The target was the phosphatidylinositide phosphatase SAC2.

Target sequence: LYILFFFLVWLYNNCLDATHKDVDVLLLLSNCAYYVAYYDEEADKVNQYQRLSLEGLEKIEIGPEPTLFGKPKYCCMRLHYKNGEMSGYFHTLRAVTRNPEDDGKDTLQCIAEMLRITKQAMGLDVQVVEKKLEKACELLI

Starting minibinder sequence: NDDDEDVSLSIEKIGEREEGNRLVKTFLLEERDGNEVTRLLLIGYKDINDPDSRIDEFSFAREVSREELQ

Predicted starting complex, target first:
């Protein structure tokens, strides 16, 4: 149980819950799990988090954000995971950037590589696929 | 194994200072896994001159002990 890396990302907003602001996420990587920790900037703390096993991480997708209109502005990363025995869960993330010309792809590729290498250290693997992401809502709990 | 085995995570600010144009926030990360507790310091940075800015960078500080936290 050892935190190896951490990254600041944003949860990509699919807009179905009527919120328009990106949610701050600390993505923490340990030797066997990763955390999606929701950072509350007003409170300066993490109020909620999910701990997800690397064993349950099924697929990583990186690619242009799904848009209905116009040109994609951001690169996103979708992490597909199992919850118990059920597949179909995912988080969609984009990199925090200070430069509006930066779509964040290099950062996301680095994160995906760290996830893959760490999962490989467990004797497992995960596919990283580059493709335009499909529009989809996260399953809300 | 008889009791629920919980891994828990806590991240909270423990300090804040200004450095030039940046607000520097120090966070304590605590991870509990059964009887083991790991503590790390994280450093977050925010542009002090932009009230709409968010923390735009985190860096690893180091592992700490209870004594170092006072």
């Amino acid at each position: 149980l050892y935190i190896l890396f951490f990254f600041l990302v944003w949860l990509y907003n699919n807009c179905l819950d009527a919120t328009h602001k990106d949610v701050d996420v600390l993505l923490l990587l340990s030797n066997c799990a990763y955390y999606v920790a929701y950072y509350d900037e007003e409170a300066d703390k993490v109020n909620q988090y999910q701990r997800l096993s690397l064993e349950g991480l099924e697929k990583i997708e990186i690619g242009p954000e799904p848009t209905l209109f116009g040109k994609p502005k951001y690169c996103c990363m979708r992490l597909h995971y199992k919850n118990g025995e059920m597949s179909g869960y995912f988080h969609t993330l984009r990199a925090v950037t200070r430069n509006p010309e930066d779509d964040g792809k290099d950062t996301l590729q680095c994160i995906a590589e760290m996830l893959r290498i760490t999962k490989q250290a467990m004797g497992l693997d995960v596919q990283v696929v580059e493709k335009k992401l499909e529009k989809a809502c996260e399953l809300l709990i | 194994n008889d009791d629920d085995e919980d891994v828990s995570l806590s991240i909270e600010k423990i300090g804040e200072r200004e450095e030039g144009n940046r607000l520097v926030k120090t966070f304590l990360l605590e991870e509990r896994d059964g009887n083991e507790v790991t503590r790390l310091l994280l450093i977050g940075y925010k542009d002090i001159n932009d009230p709409d800015s968010r923390i735009d960078e985190f860096s690893f500080a180091r592992e700490v002990s209870r004594e170092e936290l006072q």

All structures and binding outcomes described here were computed, and none was measured.

## Variant 1

L9F+E31Q+R54N gave a poorer predicted binder than the starting design, which remained the parent sequence. Like the leucine, binder Phe9 lay against target Leu28, Tyr35 and Tyr49. It also reached Ala37, but lost the backbone hydrogen bond to Tyr49. Binder Gln31 did not keep the glutamate's hydrogen bond to target Tyr35, and Asn54 reduced a salt bridge with target Asp24 to a hydrogen bond. Any of these losses could have contributed.

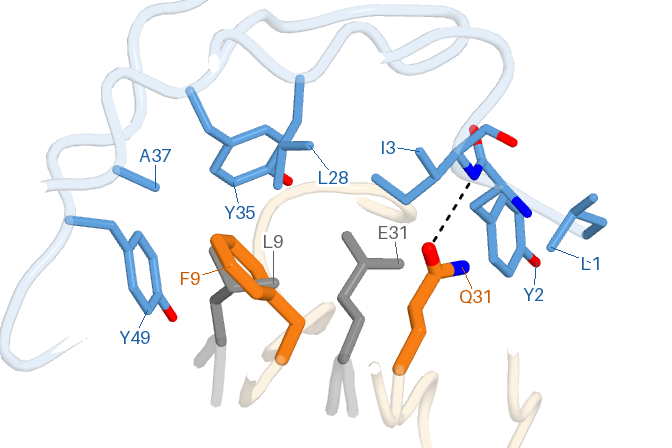
L9F and E31Q near target Leu28, Tyr35, Ala37 and Tyr49, with old side chains in gray, new ones in orange and target residues in blue. The close-ups each come from a single predicted structure, whose polar contacts are dashed; the text goes by what most predictions agree on, which may be fewer bonds.

## Variant 2

K25N+L40V+D56I+F58L was inferior by the score and was discarded. Two salt bridges disappeared, from binder Lys25 to target Asp44 and from binder Asp56 to target Arg98. The smaller Val40 and Leu58 kept their hydrophobic partners on the target (Ile3, and Phe6, Leu8 and Leu26, respectively). The lost charge pairs were thus a plausible cause, though neither was tested alone.

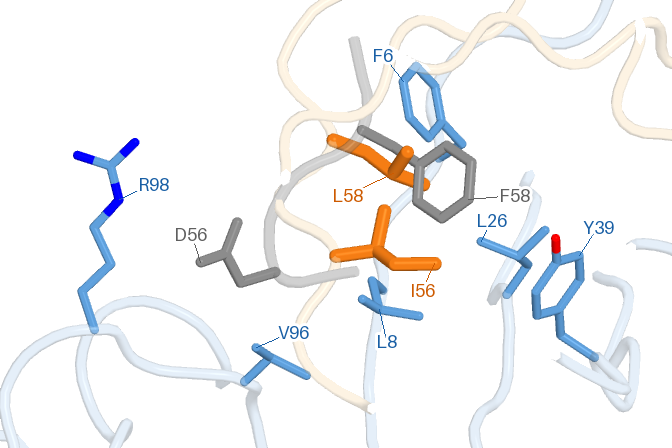
F58L and D56I with target Phe6, Leu8, Leu26, Tyr39, Val96 and Arg98.

## Variant 3

F27H produced a better predicted binder and became the parent sequence. On the binder's second strand, Phe27 had rested against target Tyr39 and Asp44. His27 gave up the Asp44 contact but both packed against Tyr39 and hydrogen-bonded to it. A ring with polar nitrogens probably suited this tyrosine better than a purely nonpolar one. Binder Phe58 also gained contact with target Tyr39.

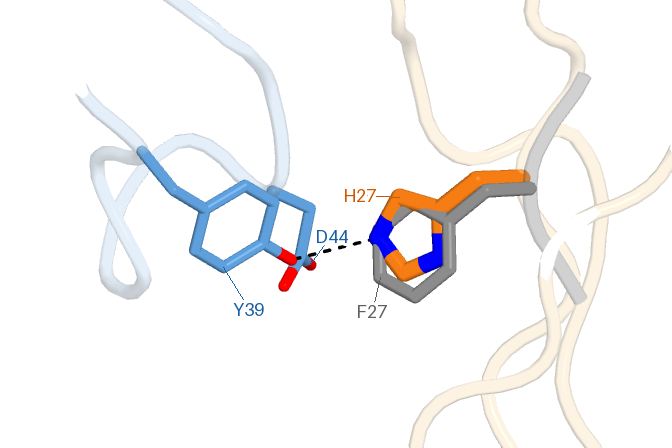
F27H beside target Tyr39 and Asp44.

## Variant 4

With L29F, predicted binding was poorer, and the edit was dropped. Binder Phe29 kept the leucine's contact with target Leu28 and extended to Ile3, but binder Leu9 lost its own contact with Leu28. The larger ring may have crowded its neighbor on the adjacent strand.

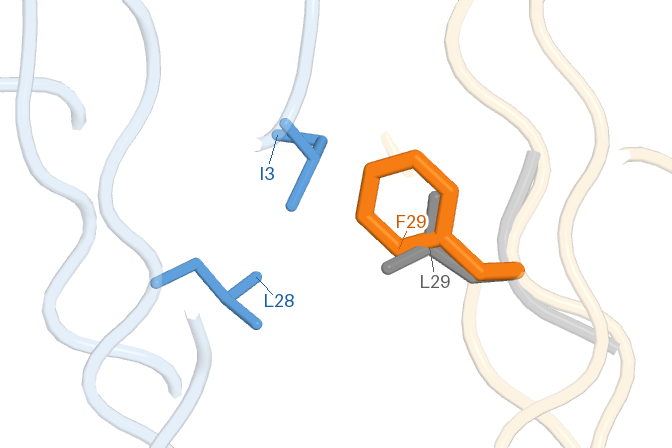
L29F with target Ile3 and Leu28.

## Variant 5

I11Q+L29I+F60Y was far inferior by the score and was rejected. The variant could not be placed reliably on the target. In the parent sequence, Ile11 had formed a backbone hydrogen bond with target Val46 and nestled against Val46 and Leu26, a greasy site that glutamine would be expected to suit poorly. However, binder Leu29, which contacted target Leu28, and Phe60, which grazed target Phe6, changed at the same time.

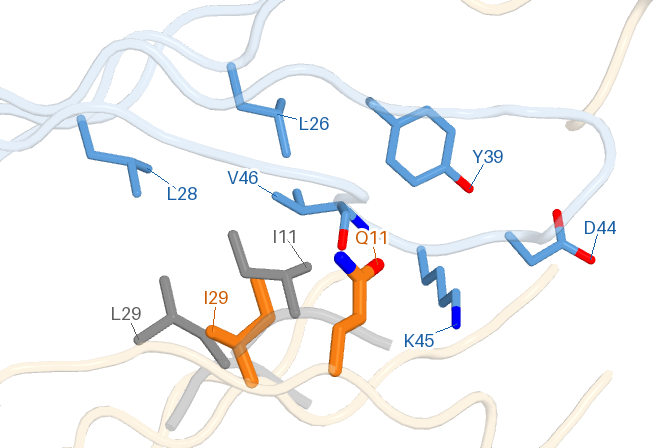
I11Q and L29I, overlaid on the parent sequence's pose, near target Leu26, Leu28 and Val46.

## Variant 6

H27R+S59A+A61S made a much poorer predicted binder and was not retained. Its binding mode was too uncertain for contacts to be assigned. A long, charged arginine may have been unable to reproduce the fit of binder His27 against target Tyr39. The accompanying edits both lay near target Phe6, which binder Ala61 had packed against, so the cause was unresolved.

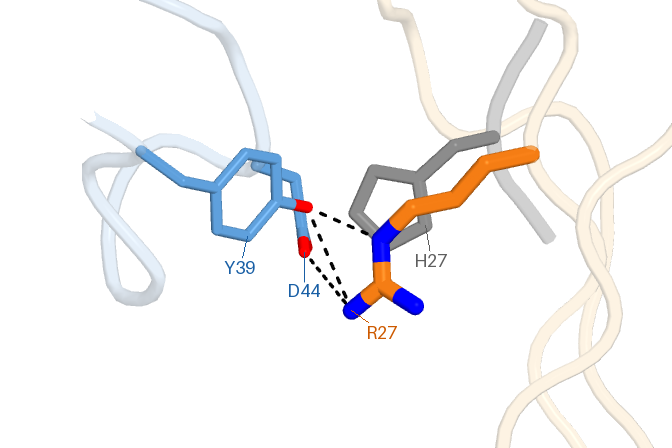
H27R near target Tyr39 and Asp44.

## Variant 7

D2N+S8T+S53A+S59R was superior by the score, and all four edits were carried forward. Each site made only glancing contact before and after. Binder residue 2 moved from near target Tyr49 toward Arg51 and Ser53, while residues 8, 53 and 59 stayed beside target Tyr49, Glu41 and Phe6, respectively. These contacts did not explain the gain.

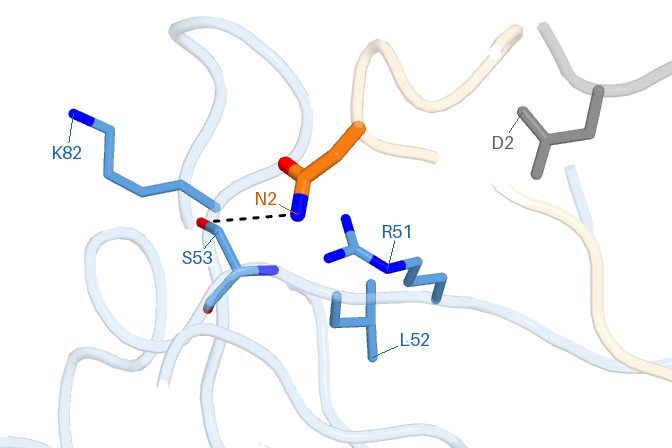
D2N, with the old binder overlaid on the new pose, near target Arg51 and Ser53.

## Variant 8

I11P+E12S+K13V+E57R was a far poorer predicted binder, so the parent sequence stood. No dependable pose emerged. Binder residues 11 to 13 had run alongside target Asp44, Lys45 and Val46, secured by backbone hydrogen bonds. Proline lacks an amide hydrogen and could have disrupted this strand pairing. The edits also removed the charges behind two salt bridges, from binder Lys13 to target Asp44 and from binder Glu57 to target Arg98.

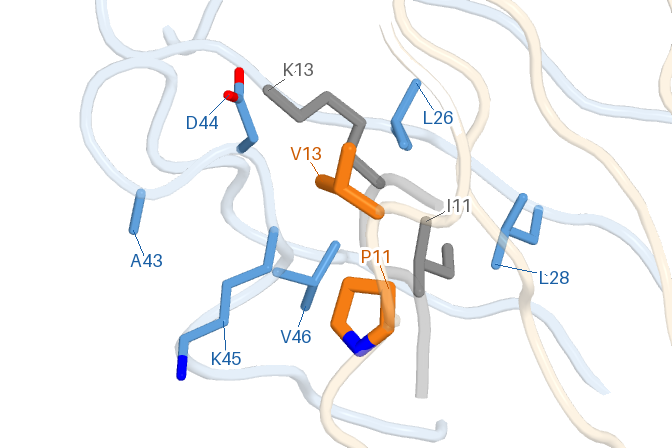
I11P and K13V, overlaid on the parent sequence's pose, near target Asp44, Lys45 and Val46.

## Variant 9

By the score, T38L+I43D+F58W was superior, and it became the parent sequence. Binder Thr38 had only brushed target Leu1, whereas Leu38 packed against Tyr2 and Ile3, adding hydrophobic contact. Binder Trp58 kept target Leu8, Leu26 and Tyr39 but lost Phe6. Position 43 had no persistent target contact as either residue. The new packing by Leu38 was a reasonable explanation, although it was not isolated.

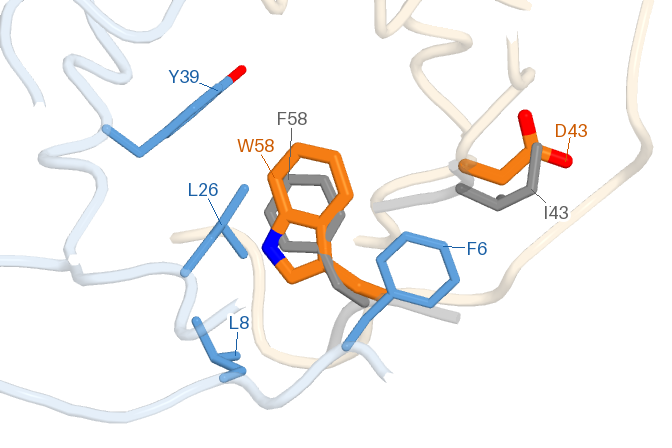
F58W and I43D, shown with target Phe6, Leu8, Leu26 and Tyr39.

## Variant 10

F60N left the score essentially unchanged and was not adopted. Binder Asn60 still lay against target Phe6, suggesting that this fourth-strand position did not need an aromatic ring. The salt bridge from binder Lys46 to target Glu41 was lost without evident cost.

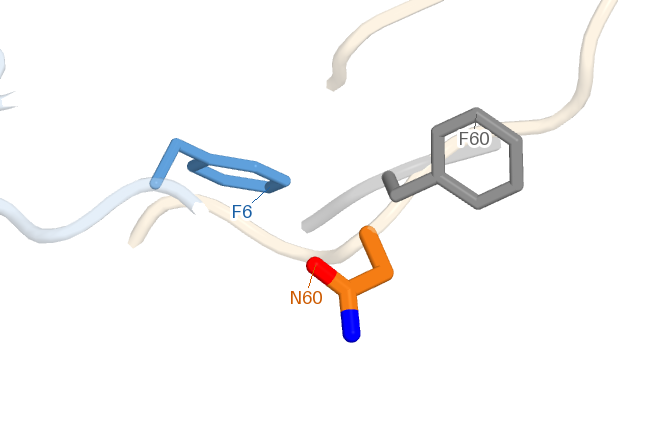
F60N beside target Phe6.

## Variant 11

D3N+N35D+W58F was comparable by the score, and the parent sequence was kept. The restored binder Phe58 regained target Phe6 while holding Leu8, Leu26 and Tyr39. The two loop edits made little or no target contact. Either aromatic therefore appeared adequate at position 58, which argued against tryptophan as the main source of the gain in variant 9.

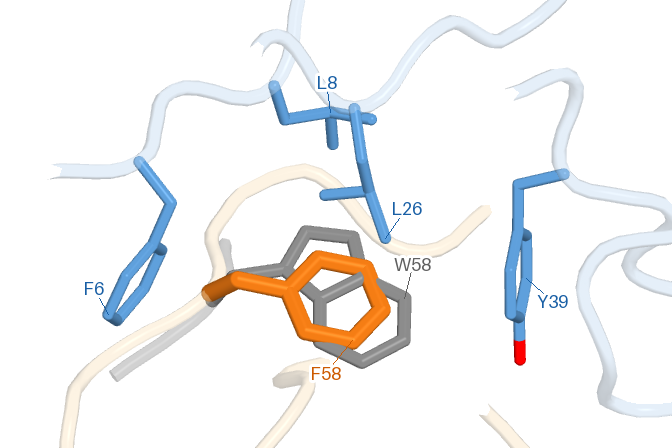
W58F among target Phe6, Leu8, Leu26 and Tyr39.

## Variant 12

Predicted binding was about the same with N49S, which was set aside. This binder loop position had no lasting target contact before or after. Contacts from binder Glu36 to target Leu1 and from binder Glu57 to target Arg98 loosened with no apparent penalty.

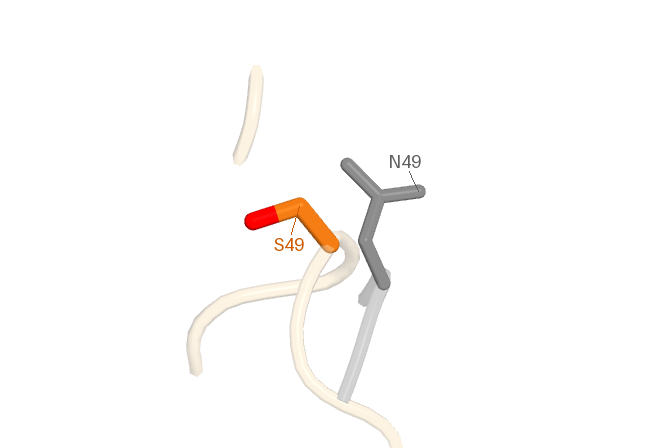
N49S, with no target residue close enough to be drawn.

## Variant 13

D3N alone was level with the parent sequence by the score and was not kept. Binder Asp3 had only skimmed target Arg51 and Ser53, and Asn3 made no consistent contact, so this negative charge seemed dispensable.

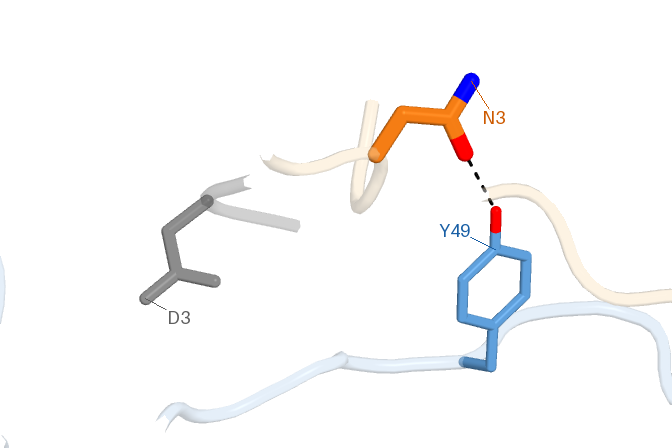
D3N, with the old binder overlaid on the new pose, near target Tyr49.

## Variant 14

R54Q gave an equivalent predicted binder and was not taken forward. Binder Arg54 had formed a salt bridge with target Asp24 and a hydrogen bond to the backbone of Asp22. Gln54 made only a hydrogen bond to Asp24 and, like arginine, leaned on target Glu41. A neutral polar group apparently sufficed, so the loss of this charge was unlikely to explain variant 1 by itself.

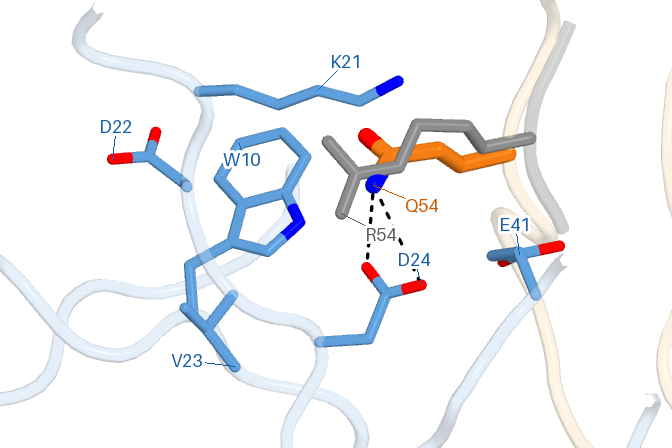
R54Q near target Asp22, Asp24 and Glu41.

## Variant 15

N21S was markedly inferior by the score and was discarded. Neither residue at this binder loop position made sustained target contact, yet binder Glu12 lost target Lys45, and binder Lys13 lost its backbone hydrogen bond to target Asp44. Asparagine may have supported the turn between the first two strands and thereby their pairing with the target. Direct contacts offered no explanation.

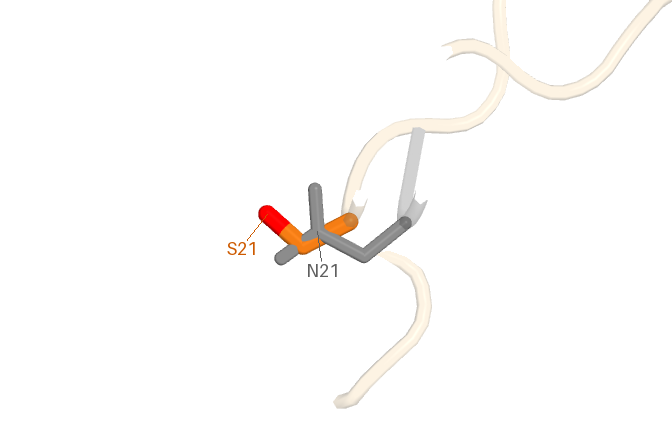
N21S, with no target residue within drawing range.

## Variant 16

L40P yielded a much poorer predicted binder and was rejected. Binder Leu40 had contacted target Ile3 from the third strand, and with proline no reliable complex was modelled. Because valine had preserved that contact in variant 2, disruption of the binder's sheet was a likelier cause than the smaller side chain.

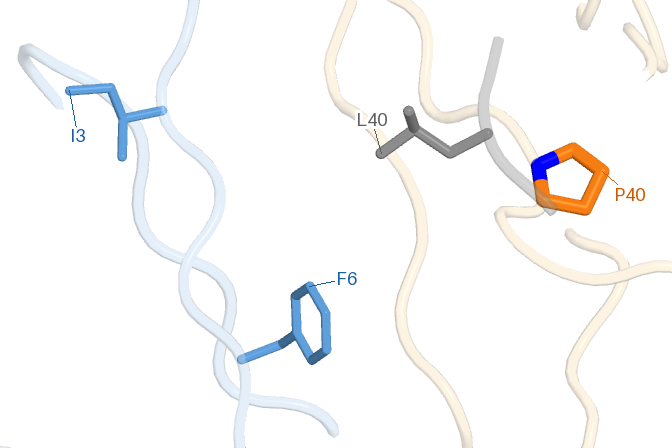
L40P near target Ile3 and Phe6.

## Variant 17

I11T+I55L+D56Y proved far inferior by the score, leaving the parent sequence in place. Binder Thr11 still touched target Val46, but the backbone-to-backbone hydrogen bond gave way to a different bond with the Val46 backbone. The Lys13 backbone bond to target Asp44 also vanished, suggesting weakened strand pairing. Binder Tyr56 packed against target Arg98 without the aspartate's salt bridge, while Leu55 reproduced the isoleucine's contacts with target Tyr39 and Glu41. Positions 11 and 56 were the likelier causes but could not be separated.

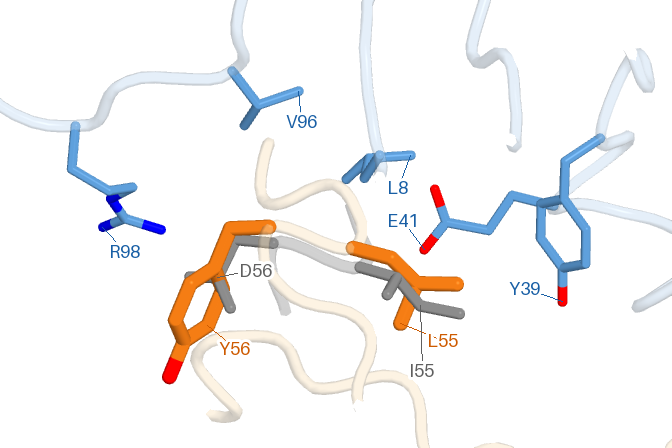
I55L and D56Y with target Tyr39, Glu41 and Arg98.

## Variant 18

N1R+L9Y+W58M+F60W was a poorer predicted binder and was not retained. The pose shifted, bringing binder Arg1, Val7 and Glu31 onto target Tyr2, and Glu31 lost its hydrogen bond to target Tyr35. Binder Tyr9 exchanged target Leu28 for Ile3. Binder Met58 gained target Phe6 but lost Leu8 and Tyr39, while Trp60 stayed on Phe6. The new contacts seemingly did not make up for those lost across the target's sheet.

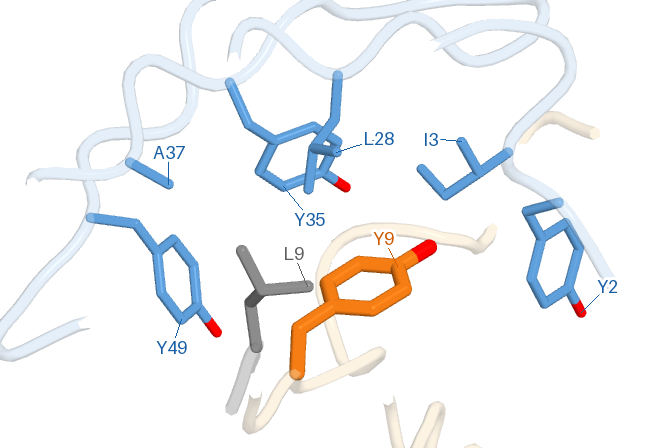
L9Y among target Ile3, Leu28, Tyr35 and Tyr49.

## Final design and target preferences

The best design was variant 9, which carried D2N+S8T+F27H+T38L+I43D+S53A+F58W+S59R. It was far superior to the starting design by the score, and its interface was predicted with confidence.

Final sequence: NNDDEDVTLSIEKIGEREEGNRLVKTHLLEERDGNEVLRLLLDGYKDINDPDARIDEWRFAREVSREELQ

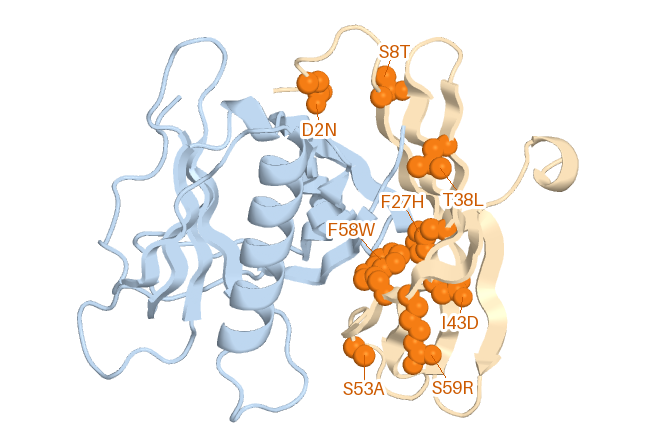
The final complex, with the target in pale blue, the binder in pale orange and side chains that differ from the start as orange spheres.

The predictions favored a binder whose first strand paired with target Asp44, Val46 and Tyr49 through Lys13, Ile11 and Leu9. Over the target's hydrophobic surface, they favored leucine at binder positions 9 and 29 near target Leu28, leucines at 38 and 40 against target Ile3, and phenylalanine or tryptophan at 58 over target Leu8, Leu26 and Tyr39. Histidine at 27, hydrogen-bonded to target Tyr39, was the only improvement traced to a single edit.

The favored designs also kept binder Lys13 and Lys25 opposite target Asp44, Asp56 and Glu57 opposite target Arg98, and Glu31 bonded to target Tyr35, although these residues were changed only in combinations. Binder positions 3, 49, 54 and 60 tolerated the neutral polar replacements tried.

The predictions disfavored proline at strand position 40, phenylalanine at 29 and serine in place of binder Asn21, even though that residue lay away from the target. On the weaker evidence of combined edits, they also argued against polar residues or proline at 11, aromatic rings at 9, arginine at 27 and loss of the negative charge at 56.